Target, the Bacillus subtilis flagellar secretion chaperone FliS: MAIQNPYTAYQQNSVNTATPGELTLMLYNGCLKFIRLAAQAIENDDMERKNENLIKAQNIIQELNFTLNRNIELSASMGAMYDYMYRRLVQANIKNDTGMLAEVEGYVTDFRDAWKQAIQSERKDRHGSGGIA

Starting antibody Fv: VH: QVQLQQSGPRLVRPSQTLSLTCAISGDSISSFIAFWSWIRQSPSRGLEWLGRTTVGIGVVNYYAVSVKSRITVNPDTSRNQFTLQLNSVTPEDTALYYCARNGGPPPYNHFFLYWGQGTLVTVSS VL: QSALTQPASVSGSPGQSITISCTGTSSDVGLFNSVSWYQQHPDKAPKVLLYDVSKRPSGVSSRFSGSKSGNTASLTISGLQAEDQADYHCSSYARGNKYVFGGGTKLTVL

Co-folded model of the target and the binder:
Amino acid sequence: MAIQNPYTAYQQNSVNTATPGELTLMLYNGCLKFIRLAAQAIENDDMERKNENLIKAQNIIQELNFTLNRNIELSASMGAMYDYMYRRLVQANIKNDTGMLAEVEGYVTDFRDAWKQAIQSERKDRHGSGGIA
Amino acid sequence: QVQLQQSGPRLVRPSQTLSLTCAISGDSISSFIAFWSWIRQSPSRGLEWLGRTTVGIGVVNYYAVSVKSRITVNPDTSRNQFTLQLNSVTPEDTALYYCARNGGPPPYNHFFLYWGQGTLVTVSS
Amino acid sequence: QSALTQPASVSGSPGQSITISCTGTSSDVGLFNSVSWYQQHPDKAPKVLLYDVSKRPSGVSSRFSGSKSGNTASLTISGLQAEDQADYHCSSYARGNKYVFGGGTKLTVL
């Protein structure tokens, strides 16, 4: 008989459960990578690479919105922001507008850093007024 | 409309901490996608962005590399204000200090629309 | 120690067009179209004239226009007027939610 230990099975599930937080960080970082590559492609007049990278960034935004919504009730403002970022990437793709890409890069960076702080254990150093509101 | 009112001491001795407050009216510090910055200006360096805080999505701070070891920007939601603390100041920190807010939600997030009145801080013995 | 380079001063006569340059690195200026321009009169806070290189906020005269080529952005003021005498600053979004400014340009209207 293999090891029959409820604590061991629980620990295995806990390791697998911790993966969703890391997956979300990977999605944010991937989105940032693709936005930056698309901006570079626009500056190099490479429309094929631009489109490929923006489609990837758009897909990541939709995955984030869907995955977070399934597991957490997002505020109306947060959900609206994911939808806006998606539409803004679409507009940037159509217009070849790296100003719009800079705009979205900023929002994704903010959300990634907020998520990174949220998944760190023991937020003893987190004192901001938002931490209690 | 949005108004930013600055306060704090105008004379600070070297090695002390420079501390300034920016009080917000006509808006909430917790507004979604509002970036609350400190920017300073001197004749030798012009305008220099120092750092910012964001509250609406959680407290997230970014700082300029040149000051990141000495700076803290703290939001205070109960008083609807945010502060600058700059440690270990030298005469090179003498400047006109501004607080500022970005233009707002999309597409206005990467420029500074609302500015405080400015506070001239002298670092001298 | 400004991250962006502007000429220290520029002058022009009423009615002329003048151009102020703002040069930075590829990562500070070249990659994104995120340059903004500010006008600052004496004893006043800066006021935004342009954002995203060339876009004007409501209430800003069409005499102010902007462009970018490579790592250099430009502010052009056409039909120069006495009231345009001020300091002009460029700024750009820097990756990682940081910002950089130019050293500023003093415009004198002769």
């Amino acid at each position: 008989m293999a090891i029959q230990n409820p604590y061991t099975a629980y620990q295995q599930n806990s390791v697998n459960t911790a993966t969703p937080g890391e997956l979300t960080l990977m999605l944010y970082n991937g989105c940032l990578k693709f936005i930056r590559l698309a901006a570079q492609a626009i500056e190099n007049d490479d429309m094929e690479r631009k489109n490929e990278n923006l489609i990837k960034a758009q897909n990541i935004i939709q995955e984030l919105n869907f995955t977070l919504n399934r597991n957490i009730e997002l505020s109306a403002s947060m959900g609206a922001m994911y939808d806006y970022m998606y539409r803004r990437l679409v507009q940037a793709n159509i217009k070849n507008d790296t100003g719009m890409l800079a705009e979205v890069e900023g929002y994704v960076t903010d959300f990634r850093d907020a998520w990174k702080q949220a998944i760190q254990s023991e937020r003893k150093d987190r004192h901001g007024s938002g931490g209690i509101a | 409309q949005v108004q930013l009112q600055q306060s704090g001491p105008r004379l600070v001795r070297p090695s002390q901490t420079l501390s300034l407050t920016c009080a917000i009216s006509g808006d909430s510090i917790s507004s979604f996608i509002a970036f609350w910055s400190w920017i300073r200006q001197s004749p030798s360096r012009g305008l220099e962005w120092l750092g910012r805080t964001t509250v609406g999505i959680g407290v997230v701070n970014y700082y300029a590399v040149s000051v990141k070891s000495r700076i803290t920007v703290n939001p205070d939601t109960s008083r609807n204000q945010f502060t600058l603390q700059l440690n270990s100041v030298t005469p090179e920190d003498t400047a006109l200090y501004y607080c500022a807010r970005n233009g707002g939600p999309p597409p206005y997030n990467h420029f500074f629309l609302y500015w405080g009145q400015g506070t001239l801080v002298t670092v001298s013995s | 120690q400004s991250a962006l380079t502007q000429p220290a001063s520029v002058s022009g006569s009423p009615g002329q067009s003048i151009t102020i340059s703002c040069t930075g690195t590829s990562s500070d200026v070249g990659l994104f179209n995120s340059v903004s321009w500010y006008q600052q009169h004496p004893d006043k806070a800066p006021k935004v004239l342009l954002y995203d290189v060339s876009k004007r906020p409501s209430g800003v005269s069409s005499r102010f226009s902007g462009s970018k080529s490579g790592n250099t952005a430009s502010l052009t003021i056409s039909g120069l007027q006495a009231e345009d005498q001020a300091d002009y600053h460029c700024s750009s979004y820097a990756r990682g939610n940081k910002y950089v400014f130019g050293g500023g340009t003093k415009l004198t209207v002769l």

Antibody residues are marked heavy or light and numbered sequentially along each chain; all others belong to FliS. The site is a helical surface where Met78, Met81, Tyr107 and Phe111 form a hydrophobic patch beside acidic Asp110 and Asp113. Nothing here is measured: all structures and outcomes are computed predictions.

## Round 1

Problem: Do heavy valine 59 to tyrosine, light asparagine 33 to tyrosine and light lysine 55 to glutamine affect binding?

Solution: They seem to: predicted binding weakens greatly. Originally, light Asn33 hydrogen-bonds to Thr98, heavy Val59 grazes Gln117, and light Lys55 has no stable partner. The variant cannot be placed reliably, so the cause is unresolved.

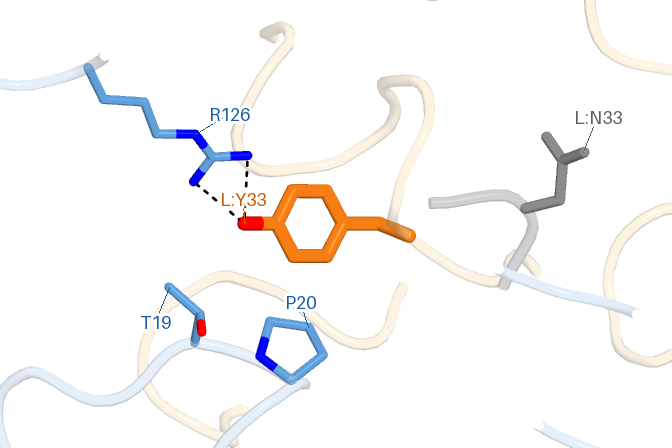
Light asparagine 33 (gray) to tyrosine (orange), with FliS Thr19, Pro20 and Arg126 (blue) and the old binder overlaid on the new pose. Here and below, any dashes link polar atoms that lie close in one sampled model; the text goes by what most predictions agree on, which may be fewer bonds.

## Round 2

Problem: Do heavy phenylalanine 35 to aspartate, valine 59 to histidine and proline 107 to arginine impair binding?

Solution: Yes, modelled binding is severely impaired. The original residues only brush Tyr107, Asp110, Gln117 and Arg88, and the variant's placement is uncertain. An aspartate near Asp110 could be repelled, but its effect is not isolated.

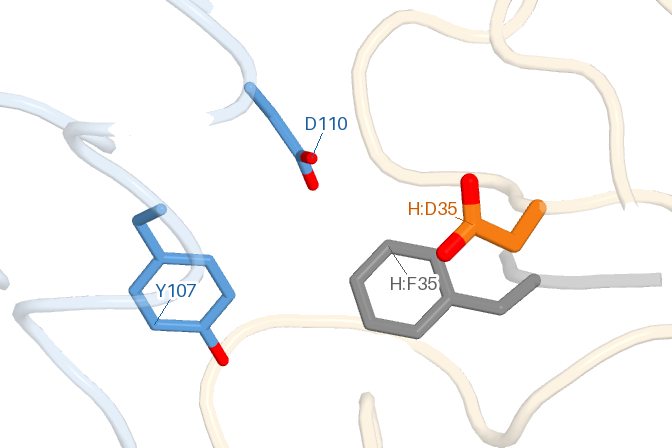
Heavy phenylalanine 35 to aspartate, with FliS Tyr107 and Asp110.

## Round 3

Problem: Could heavy phenylalanine 35 to histidine weaken the interaction?

Solution: Unlikely; it is expected to stay similar. Histidine still grazes Asp110, though no longer Tyr107. The antibody shifts, and heavy Ile57 trades Asp110 and Phe111 for Met78 and Trp115, perhaps an even exchange. The starting antibody remains the working design.

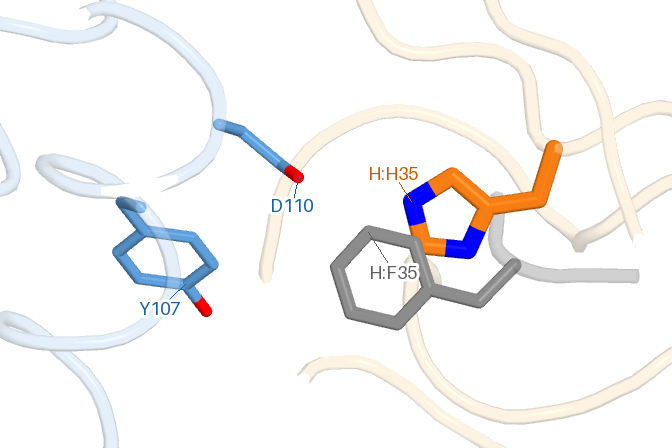
Heavy phenylalanine 35 to histidine, with FliS Tyr107 and Asp110.

## Round 4

Problem: Does heavy isoleucine 33 to phenylalanine bring stronger binding than the working design's?

Solution: Yes, stronger binding is predicted, and the substitution is kept. This CDR-H1 residue retains Met81 and Tyr107 and now reaches Phe111. The ring plausibly fills the hydrophobic patch better, although the pose shifts and heavy Tyr62 loses its hydrogen bond to Thr109's backbone.

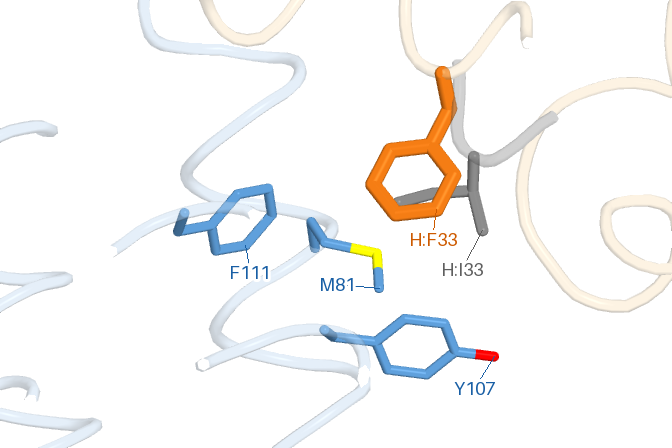
Heavy isoleucine 33 to phenylalanine, with FliS Met81, Tyr107 and Phe111.

## Round 5

Problem: Do heavy valine 60 to isoleucine, light aspartate 28 to asparagine and light asparagine 33 to serine leave affinity unchanged?

Solution: No, predicted affinity increases, and all three carry forward. Heavy Ile60 rests against Asp113, where valine also met Ala114. Neither light position holds a steady contact just before or after. These contacts do not explain the gain.

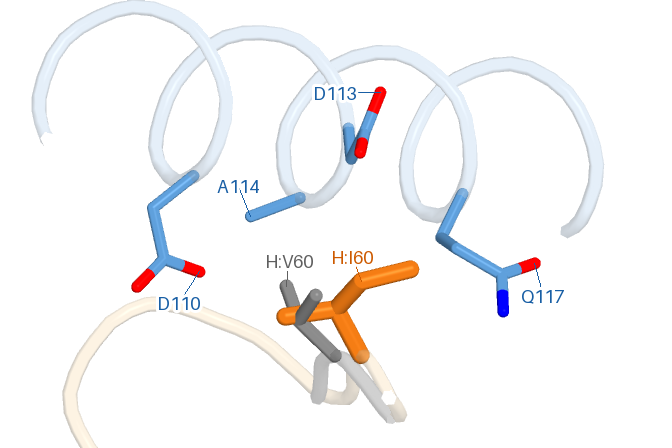
Heavy valine 60 to isoleucine, with FliS Asp110, Asp113, Ala114 and Gln117.

## Round 6

Problem: Does heavy histidine 110 to tryptophan affect binding?

Solution: It seems to: computed binding improves slightly, and tryptophan stays. Histidine in this CDR-H3 position only skims Tyr107, whereas the larger indole lies against Glu103, possibly burying a little more surface.

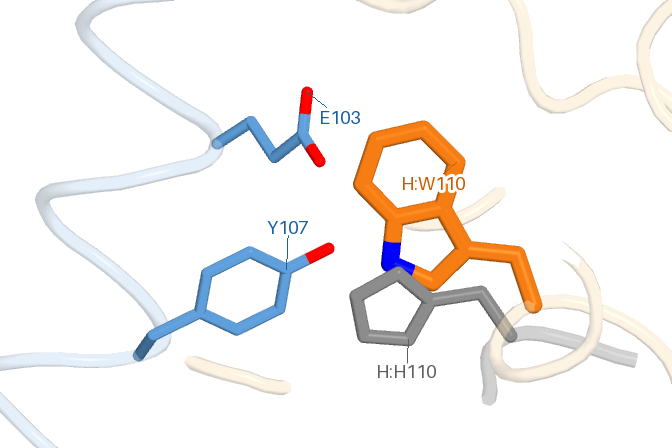
Heavy histidine 110 to tryptophan, with FliS Glu103 and Tyr107.

## Round 7

Problem: Does heavy arginine 52 to histidine impair binding?

Solution: Yes, predicted binding falls sharply. Arginine's salt bridge from CDR-H2 to Asp110 disappears, and histidine finds no lasting partner. Heavy Ile60 and Tyr62 also release Asp113, while hydrogen bonds to Asp110 and Gln117 form elsewhere. The wider rearrangement may matter more than the bridge.

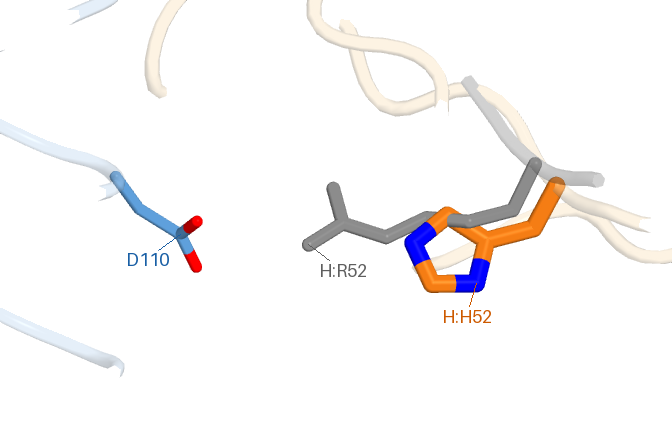
Heavy arginine 52 to histidine, with FliS Asp110.

## Round 8

Problem: Could light tyrosine 93 to phenylalanine weaken the interaction?

Solution: Yes, a much weaker interaction is expected. Tyrosine's faint contact with Gly106 vanishes, light Asn97 loses its packing and hydrogen bond there, and light Leu31 leaves Gly99. Heavy-chain gains apparently cannot compensate. The missing hydroxyl may help position CDR-L3.

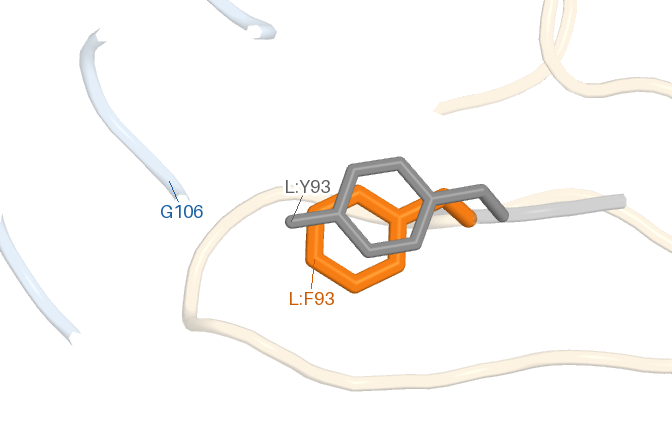
Light tyrosine 93 to phenylalanine, with FliS Gly106.

## Round 9

Problem: Does heavy arginine 52 to lysine bring about stronger binding?

Solution: Yes, modelled binding strengthens, and lysine joins the working design. It gives up the Asp110 salt bridge without a steady replacement. However, heavy Tyr62 and light Asn97 gain hydrogen bonds to Asp110, and heavy Asn109 meets Tyr107. The slimmer, flexible lysine may let these residues settle while preserving positive charge.

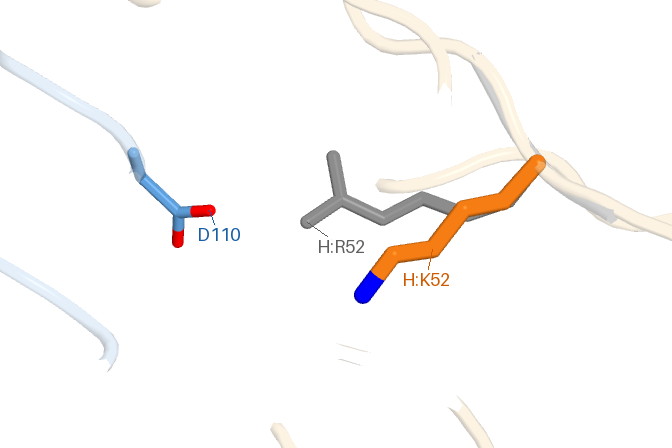
Heavy arginine 52 to lysine, with FliS Asp110.

## Round 10

Problem: Do heavy phenylalanine 32 to isoleucine, light leucine 31 to isoleucine and light arginine 95 to glutamate leave affinity intact?

Solution: No, predicted affinity drops steeply, and no dependable pose emerges. Beforehand, heavy Phe32 covers Ser77, Met78 and Met81, light Leu31 touches Ala102, and light Arg95 forms a salt bridge with Glu105. Poorer packing and charge repulsion are both plausible.

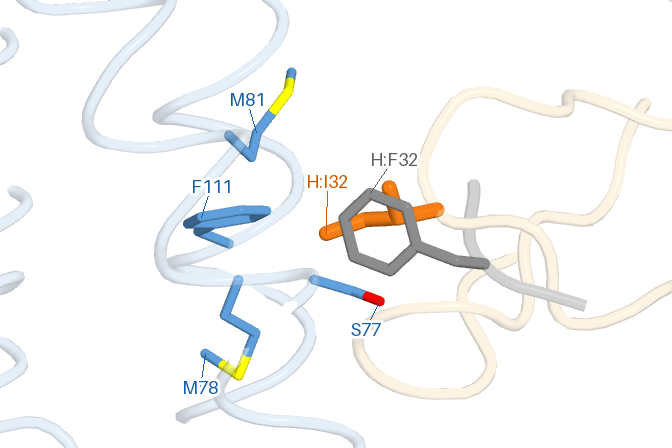
Heavy phenylalanine 32 to isoleucine, with FliS Ser77, Met78, Met81 and Phe111.

## Round 11

Problem: Does heavy phenylalanine 33 to isoleucine affect binding?

Solution: It seems to: computed binding weakens greatly. Without the ring against Met81, Tyr107 and Phe111, the antibody has no reliable placement. This reversal supports the inference that the patch suits an aromatic side chain.

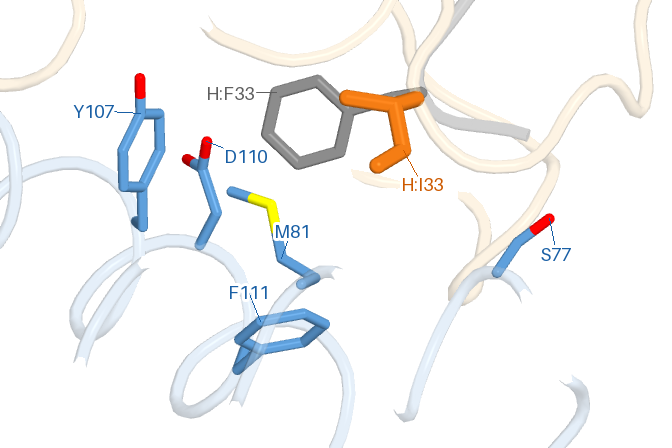
Heavy phenylalanine 33 to isoleucine, with FliS Met81, Tyr107 and Phe111.

## Round 12

Problem: Does heavy phenylalanine 32 to leucine impair binding?

Solution: Yes, predicted binding is badly impaired, and the pose becomes uncertain. Leucine is also hydrophobic, so the fit against Ser77, Met78 and Met81 probably depends on phenylalanine's broad, flat ring, a good partner for methionine sulfur.

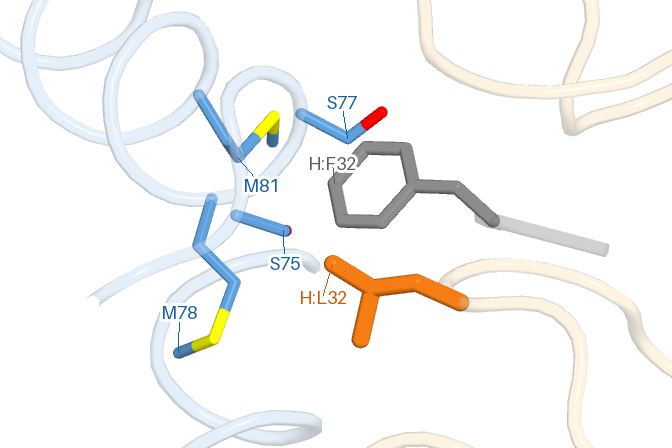
Heavy phenylalanine 32 to leucine, with FliS Ser75, Ser77, Met78 and Met81.

## Round 13

Problem: Could heavy tryptophan 110 to leucine weaken the interaction?

Solution: Unlikely; it is predicted to stay similar. Packing against Glu103 gives way to glancing contacts with Glu103 and Tyr107, suggesting that the indole is dispensable. The working design keeps tryptophan.

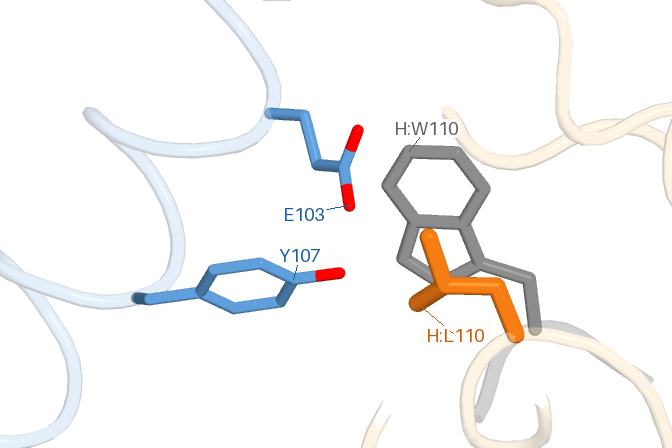
Heavy tryptophan 110 to leucine, with FliS Glu103 and Tyr107.

## Round 14

Problem: Do heavy phenylalanine 33 to tyrosine, heavy valine 59 to threonine and light leucine 31 to methionine strengthen binding?

Solution: No; modelled binding roughly matches the working design's, and none is kept. Heavy Tyr33 preserves the ring's contacts and adds a hydrogen bond to Asp110. Heavy Thr59 remains peripheral near Gln117, and light Met31 retains Ala102. The cost of shedding water may offset the new bond.

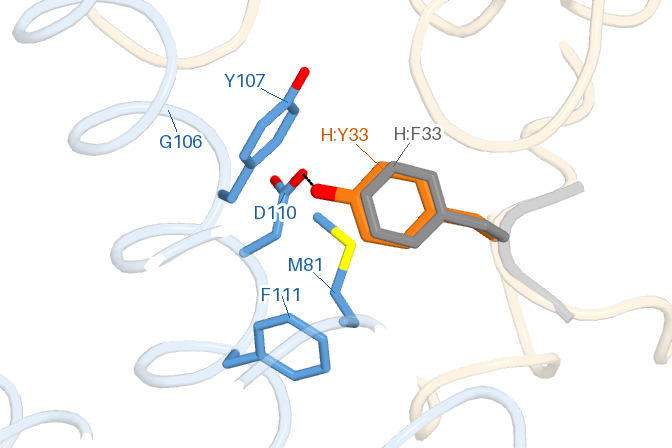
Heavy phenylalanine 33 to tyrosine, with FliS Met81, Tyr107, Asp110 and Phe111.

## Round 15

Problem: Do heavy phenylalanine 32 to leucine, light phenylalanine 32 to tyrosine and light arginine 95 to proline leave affinity intact?

Solution: No, predicted affinity drops. In a shifted pose, light Tyr32 reaches beyond Ala102 to Ala39, Thr98, Leu101 and Glu105. But light Pro95 lacks the Glu105 salt bridge, heavy Leu32 misses Met78, and heavy Phe33 leaves Met81 and Phe111. Together, these losses probably outweigh the gains.

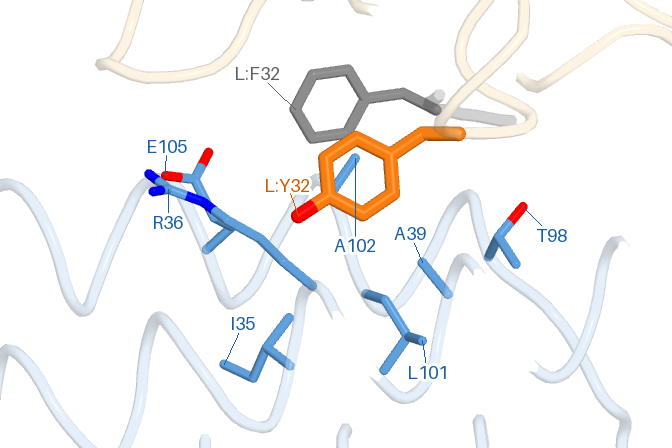
Light phenylalanine 32 to tyrosine, with FliS Ala39, Thr98, Leu101, Ala102 and Glu105 and the old binder overlaid on the new pose.

## The resulting design

The best design, from round 9, is: VH: QVQLQQSGPRLVRPSQTLSLTCAISGDSISSFFAFWSWIRQSPSRGLEWLGKTTVGIGVINYYAVSVKSRITVNPDTSRNQFTLQLNSVTPEDTALYYCARNGGPPPYNWFFLYWGQGTLVTVSS VL: QSALTQPASVSGSPGQSITISCTGTSSNVGLFSSVSWYQQHPDKAPKVLLYDVSKRPSGVSSRFSGSKSGNTASLTISGLQAEDQADYHCSSYARGNKYVFGGGTKLTVL

It carries heavy Phe33, Lys52, Ile60 and Trp110 with light Asn28 and Ser33, and is predicted to bind far better than the start.

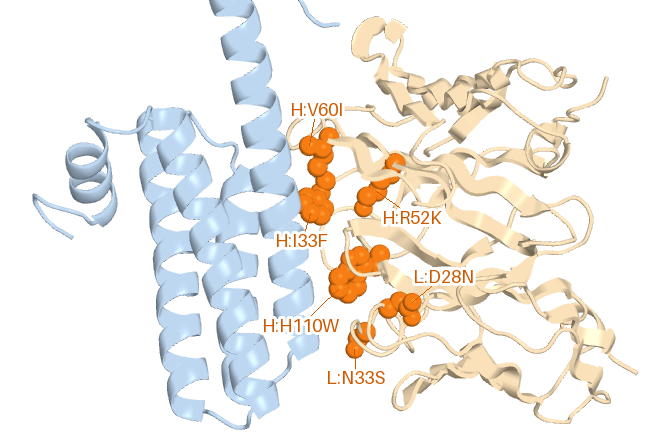
The final complex, with FliS pale blue, the antibody pale orange and substituted side chains as orange spheres.

The predictions favor aromatic rings on the hydrophobic patch: phenylalanine at heavy 32 and phenylalanine, or possibly tyrosine, at heavy 33, flanked by nonpolar heavy Ile57 and Pro106. Along the acidic edge, they favor hydrogen-bond donors at heavy Tyr62 and light Asn97, with lysine at heavy 52. Light Arg95 pairs with Glu105, though it is never changed alone, and heavy 110 accepts tryptophan or leucine. The predictions argue against aliphatic residues at heavy 32 or 33, histidine at heavy 52, and removing the hydroxyl of light Tyr93.